# Fitting a helical minibinder to a DUF7734 domain

How can stiff helices grip a surface of loops and short strands, where aromatic rings and prolines lie among hydroxyls, charges and exposed backbone? A binder must cover the greasy parts without leaving buried polar groups unpaired. Here the target is a bacterial DUF7734 domain-containing protein, and its partner is an 86-residue minibinder.

Target sequence: MNIGKQLEQYTLKNPQEVLLVTIAVDGEEEEISIFKGFSSSLTRSTPYDPDIPIIPETARVIKIDRLASPYHPLNPRYIQENLTLEEMQSLLIN

Starting binder: SAEEERLRKEIEALRKRIGELLEELKRRASPEILQMMLDVIEFAENYMAGVSSLKLKVYALQNLVHNLRRLLKMAEAERAAAAQNQ

Predicted structure:
Amino acid sequence: MNIGKQLEQYTLKNPQEVLLVTIAVDGEEEEISIFKGFSSSLTRSTPYDPDIPIIPETARVIKIDRLASPYHPLNPRYIQENLTLEEMQSLLIN
Amino acid sequence: SAEEERLRKEIEALRKRIGELLEELKRRASPEILQMMLDVIEFAENYMAGVSSLKLKVYALQNLVHNLRRLLKMAEAERAAAAQNQ
């Protein structure tokens, strides 16, 4: 199961949280929010084709922040900041 | 400015397309998929209320179109499966 789908599943099980994921693609950083099973690109145009995943398979995860829902960009309510992918995956298995 | 006018026109076009997708979903989607529709709208509207950049609002609306189109595909798949069981 790819990492994008794993993170979306986490937010389905934890609807009170939003994940803010920083990824690297082609040498540029992107910020992706994940809420209730859906990913949203915050910093880039999203592909028109819905079959193209918002988190590309080539993306490298730089960090993950756990936030309380709803996500307010001017006043974010962090639960945990700067999780590595491995740290986040530990939460996925409980 | 010319850039602002262009972005505002793009926002208007995106909102029109979103409205069309919502009407399709209302006709075709199960209650579960309709809840997912409300969830993606809720995120997008909360986010846009917190940003002033027209460019960021365009990104948010483009992402909403993408996710609504995914939901419509899910709704059609559910309908096809239900018809197969009739």

All structures and binding effects are computed by a model, not measured. Each variant makes its swaps in the binder, building on the best design so far.

## Side chains along the two contact helices

Binder Asp39, in helix 2, forms a salt bridge with target Lys36. Does Asp39Glu make a better or a worse binder?

A worse one, by prediction, so Asp39 stays. Glutamate keeps the bridge, but binder Val51 loses touch with target Pro73. The extra methylene may shift how the helix sits.

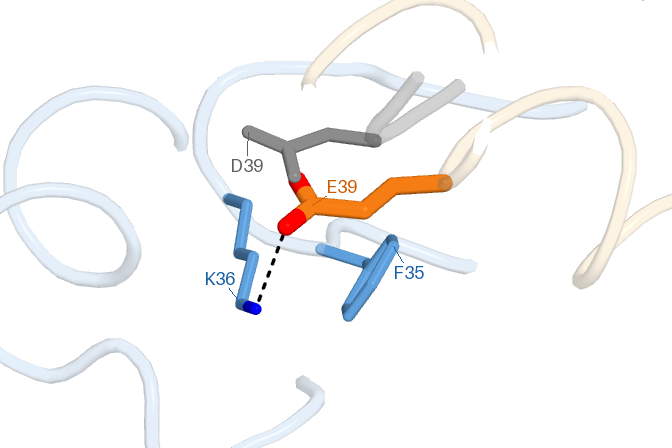
Asp39Glu beside target Phe35 and Lys36, with the old side chain gray, the new one orange and target residues blue. These views use one predicted model apiece and draw its polar contacts as dashes; the text counts only contacts that most of the models share.

Binder Phe43, in helix 2, rests against target Ser33, Phe35, Leu42 and Tyr71. Binder Asn63, in helix 3, hydrogen-bonds to target Ser40, Thr46 and the backbone of Ser39 and Ser41. Can Phe43Met and Asn63Leu be made together without losing binding?

No, predicted binding drops sharply, and neither is kept. Met43 touches only target Phe35 and Phe38. Leu63 lies on target Ser40 and Thr46 without hydrogen bonds, and binder Asn67 loses its bond to the target's Ser39 backbone. Covering polar groups with leucine is plausibly costly, but the two effects cannot be separated.

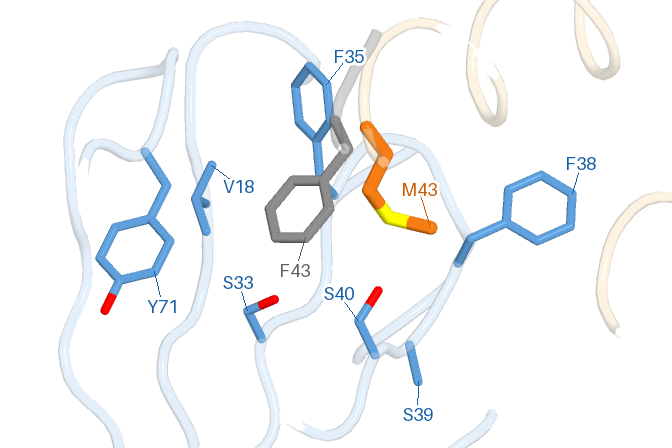
Phe43Met among target residues including Ser33, Phe35, Phe38 and Tyr71.

Binder His66, in helix 3, contacts target Thr46, Pro50 and Ile54 and hydrogen-bonds to the Pro47 backbone. Could His66Lys weaken the interaction?

Unlikely; it is predicted to strengthen it, and Lys66 is carried forward. Lysine keeps that packing, adds target Tyr48, and bonds instead to the backbone of Asp49 and Ile52. Its flexible chain probably delivers a positive amine to carbonyls within this loop.

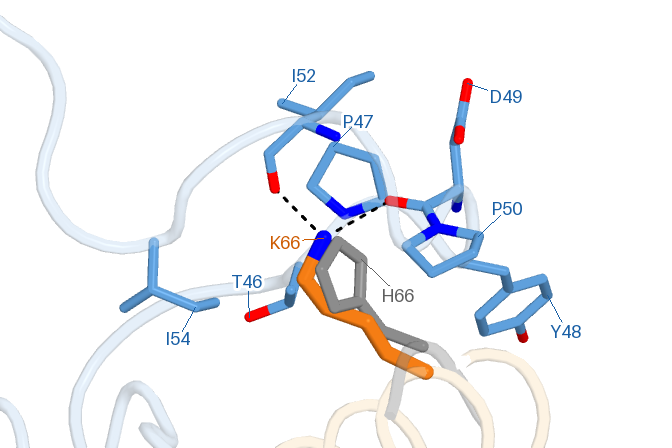
His66Lys with target Thr46, Pro47, Tyr48, Asp49, Pro50, Ile52 and Ile54.

Binder Phe43 now touches target Val18, Ser33, Phe35 and Tyr71. Relative to the best design so far, is the Phe43Gln variant tighter or looser?

Neither; modelled affinity is similar, and the swap is set aside. Glutamine still meets target Phe35 and hydrogen-bonds to Ser33, which may offset the lost ring contacts.

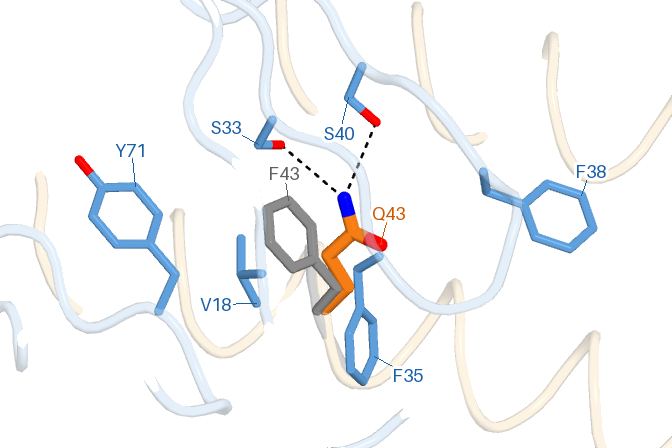
Phe43Gln near target Val18, Ser33, Phe35 and Tyr71.

One turn along helix 2, binder Asn46 only grazes target Pro70, Tyr71 and Pro73. Does pairing Phe43Gln with Asn46Ile give a better or a worse binder?

A better one, as computed, and both swaps are kept. Ile46 settles against target Pro70 and His72, while Gln43 contacts target Phe35, Pro70 and Tyr71 and bonds to the Tyr71 backbone. Since Phe43Gln alone changes little, isoleucine's nonpolar packing probably drives the gain, perhaps helped by the repositioned glutamine.

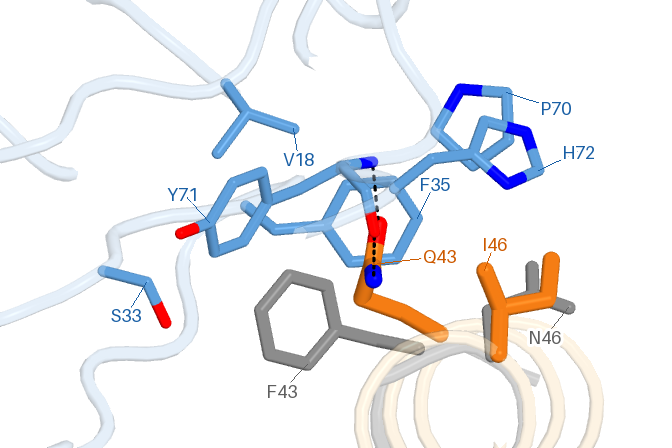
Phe43Gln and Asn46Ile with target Phe35, Pro70, Tyr71 and His72.

## Around target Leu42 and Pro73

Binder Val51, in the loop after helix 2, leans on target Pro73. Can Val51Tyr be introduced without risk to binding?

No, binding is expected to fall steeply, so valine stays. Tyrosine still meets target Pro73, and binder Tyr47 gains a hydrogen bond to target Ser33, but binder Asp39 and Gln43 lose target Phe35 and Pro70, respectively. The bulky ring may displace helix 2, though these changes hardly explain so large a drop.

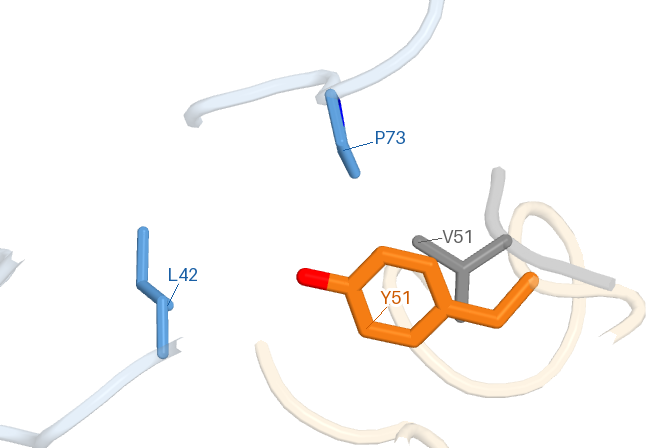
Val51Tyr beside target Leu42 and Pro73.

Binder Tyr59, in helix 3, lies along target Thr43, Arg44 and Ser45. Could Tyr59Lys weaken the interaction?

Yes, the prediction is weaker binding, and tyrosine remains. Lysine reaches target Thr43 and Arg44, but both it and binder Gln62 lose target Ser45. A broad ring probably covers this loop better, and a positive charge near the target's arginine may be unwelcome.

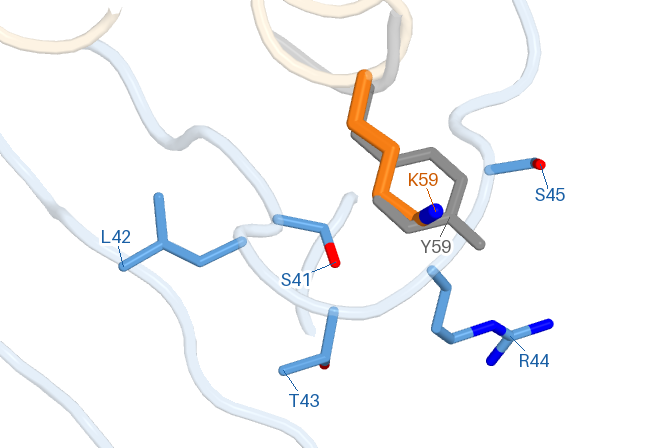
Tyr59Lys along the target stretch from Ser41 to Ser45.

Binder Tyr47, in helix 2, nestles among target Leu42, Tyr71 and Pro73. Is the Tyr47Trp variant tighter or looser than the best design so far?

Looser in the model, so it is dropped. Tryptophan keeps the same partners, but binder Gln43 loses target Pro70 and binder Val51 loses target Pro73. The larger ring may prop its neighbours away from the surface.

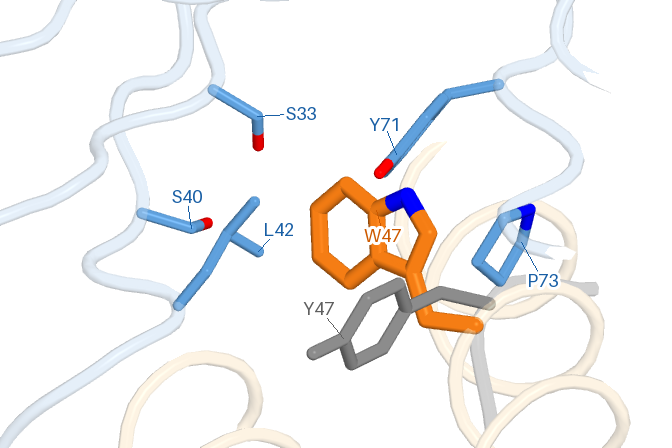
Tyr47Trp with target residues including Leu42, Tyr71 and Pro73.

## The target's Phe38 and Tyr71 patches

Binder Arg70, in helix 3, forms a salt bridge with target Glu8, bonds to the Gly37 backbone and touches Phe38. Does Arg70Trp make the binder better or worse?

Neither; predicted binding stays comparable, and arginine is retained. Tryptophan covers target Phe38 and Pro50, so nonpolar contact may compensate for the missing polar bonds.

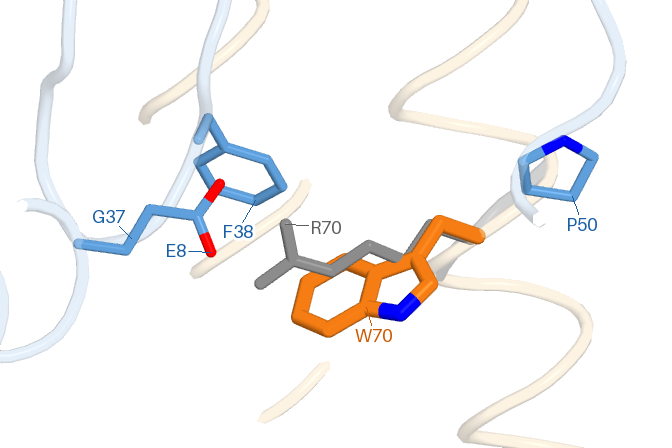
Arg70Trp with target Glu8, Gly37, Phe38 and Pro50.

Next door, binder Leu71 also touches target Phe38. Can Leu71Ala be made without sacrificing binding?

Yes, binding is predicted to improve, and Ala71 joins the best design so far. Alanine still contacts target Phe38, and binder Met37 and Met74 now reach that ring too. The smaller side chain probably lets the helices close around it.

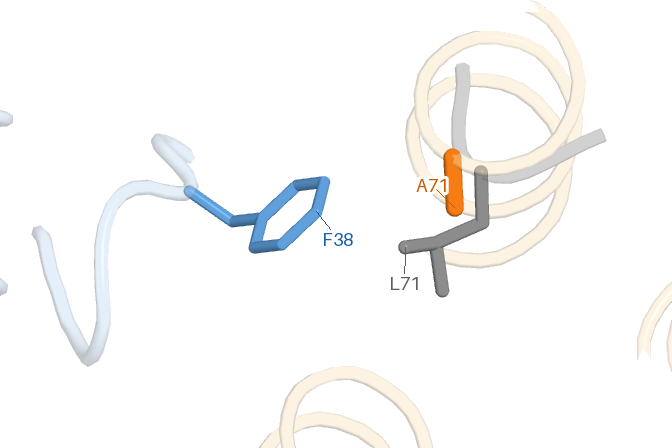
Leu71Ala beside target Phe38.

Binder Tyr47 still sits against target Leu42, Tyr71 and Pro73. Could Tyr47Phe weaken the interaction?

Unlikely; it is expected to stay similar, and tyrosine is left in place. Phenylalanine makes the same contacts, suggesting that ring size matters more than the hydroxyl.

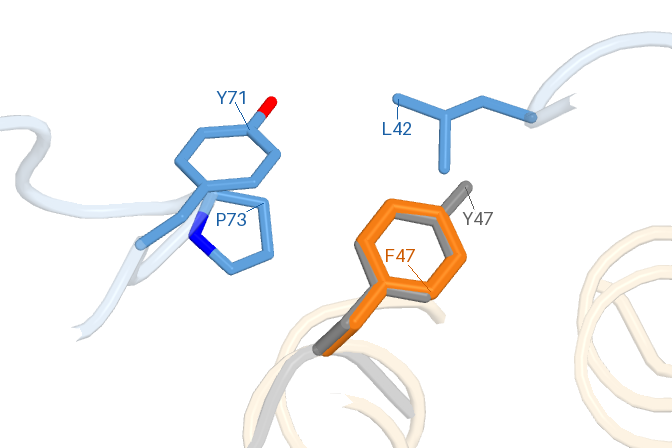
Tyr47Phe among target Leu42, Tyr71 and Pro73.

## The target's Tyr48 loop and the charged rim

Binder Asn63 contacts target Ser40 and hydrogen-bonds to Thr46 and the Ser41 backbone. Binder Lys66 touches target Thr46, Tyr48 and Ile54 and bonds to the Asp49 and Ile52 backbone. Is a variant with Asn63Gly and Lys66His tighter or looser?

Neither; computed affinity roughly matches the best design so far, which stands. Gly63 scarcely reaches the target, while His66 meets target Thr46, Pro50 and Ile54 and bonds to the Pro47 and Asp49 backbone. Binder Arg17 and Arg69 pick up target Tyr48, possibly offsetting losses. The separate effects are unknown, but Asn63's hydrogen bonds appear dispensable in this combination.

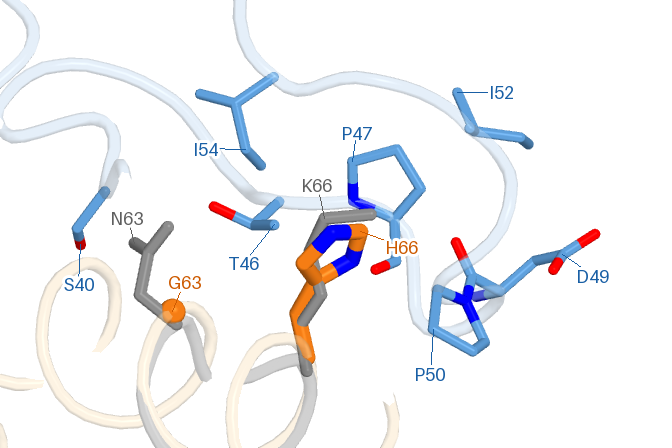
Asn63Gly and Lys66His with target Ser40, Thr46, Pro47, Asp49, Pro50, Ile52 and Ile54.

Binder Val65, in helix 3, touches target Tyr48. Does Val65Ile yield a better or a worse binder?

Neither, by prediction, so valine stays. Isoleucine meets the same ring, as binder Arg69 now does, but the added bulk seems to offer little.

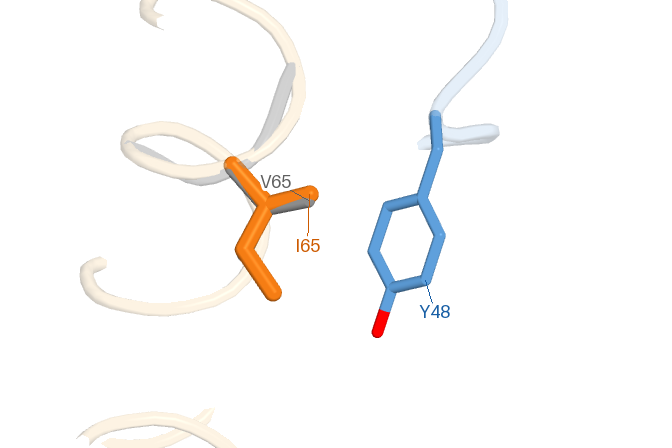
Val65Ile beside target Tyr48.

Binder Arg69, a turn further on, rests on target Pro50. Can Arg69Lys be used without losing binding?

Yes, modelled binding holds steady, though the swap is not adopted. Lysine touches target Tyr48 and Pro50, suggesting that either long, positive side chain serves.

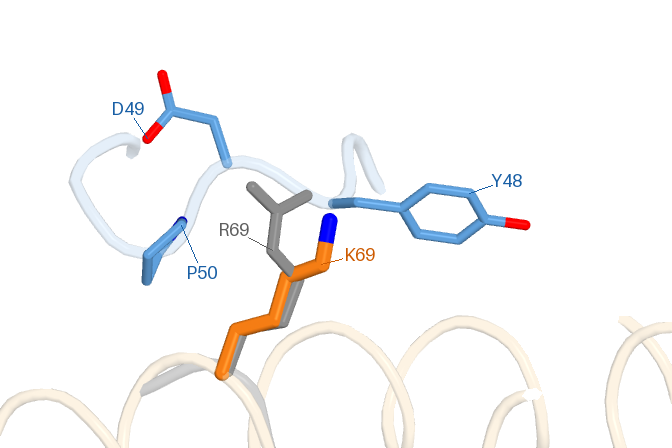
Arg69Lys with target Tyr48, Asp49 and Pro50.

Binder Arg70 now pairs with target Glu8 and lies against Phe38 and Pro50. Could Arg70His weaken the interaction?

Unlikely; the prediction is much the same, and arginine remains. Histidine keeps the packing but loses the salt bridge, while binder Lys66 gains packing against target Asp49 and Pro50. As with tryptophan, the bridge appears replaceable.

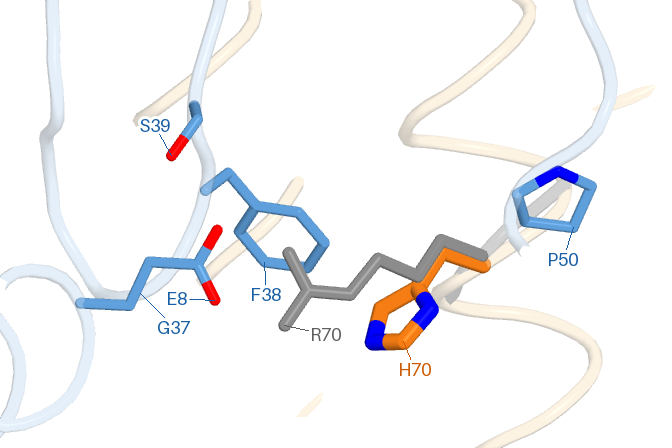
Arg70His near target Glu8, Phe38 and Pro50.

Binder Asp39 still forms its salt bridge with target Lys36. Relative to the present best design, is the Asp39Glu variant tighter or looser?

Neither; predicted affinity is comparable, and aspartate stays. The bridge persists, and this time binder Val51 keeps target Pro73. The earlier penalty therefore seems to depend on the surrounding residues.

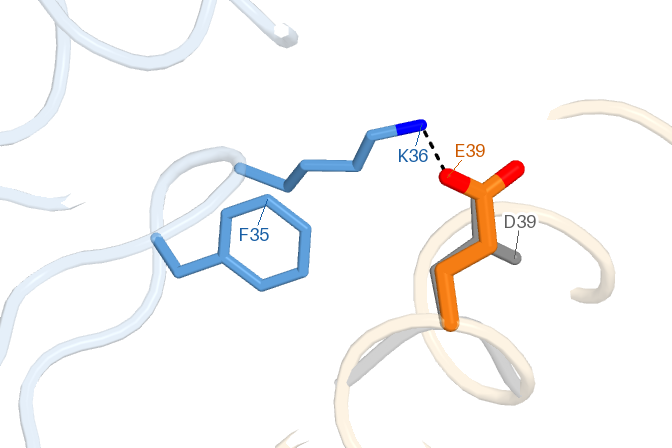
Asp39Glu with target Phe35 and Lys36.

## The whole interface

The best design overall carries Phe43Gln, Asn46Ile, His66Lys and Leu71Ala. It is predicted to bind far better than the start, with a confidently modelled interface.

Its sequence: SAEEERLRKEIEALRKRIGELLEELKRRASPEILQMMLDVIEQAEIYMAGVSSLKLKVYALQNLVKNLRRALKMAEAERAAAAQNQ

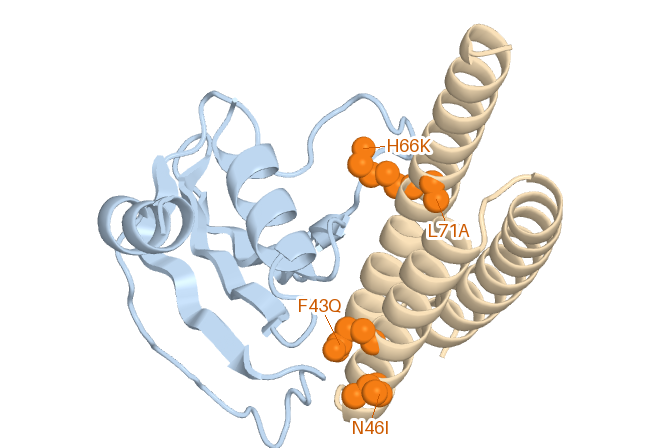
The final complex, with the target pale blue, the binder pale orange and side chains that differ from the start as orange spheres.

The predictions favor a snug nonpolar surround for target Phe38, formed by binder Met36, Met37, Val40 and Met74 with a small Ala71. Along the target's Pro70 to Pro73 loop, they favor binder Ile46 alongside Gln43, tyrosine or phenylalanine at 47, and a compact Val51. The target's long loop from Thr43 to Ile54 suits a ring at binder position 59 and, with Asn63 present, a lysine at 66 that reaches backbone carbonyls.

Binder positions 65, 69 and 70 tolerate the swaps tried, and aspartate is the safer partner for target Lys36. The predictions argue against tryptophan at binder position 47, tyrosine at 51, lysine at 59, and methionine at 43 combined with leucine at 63.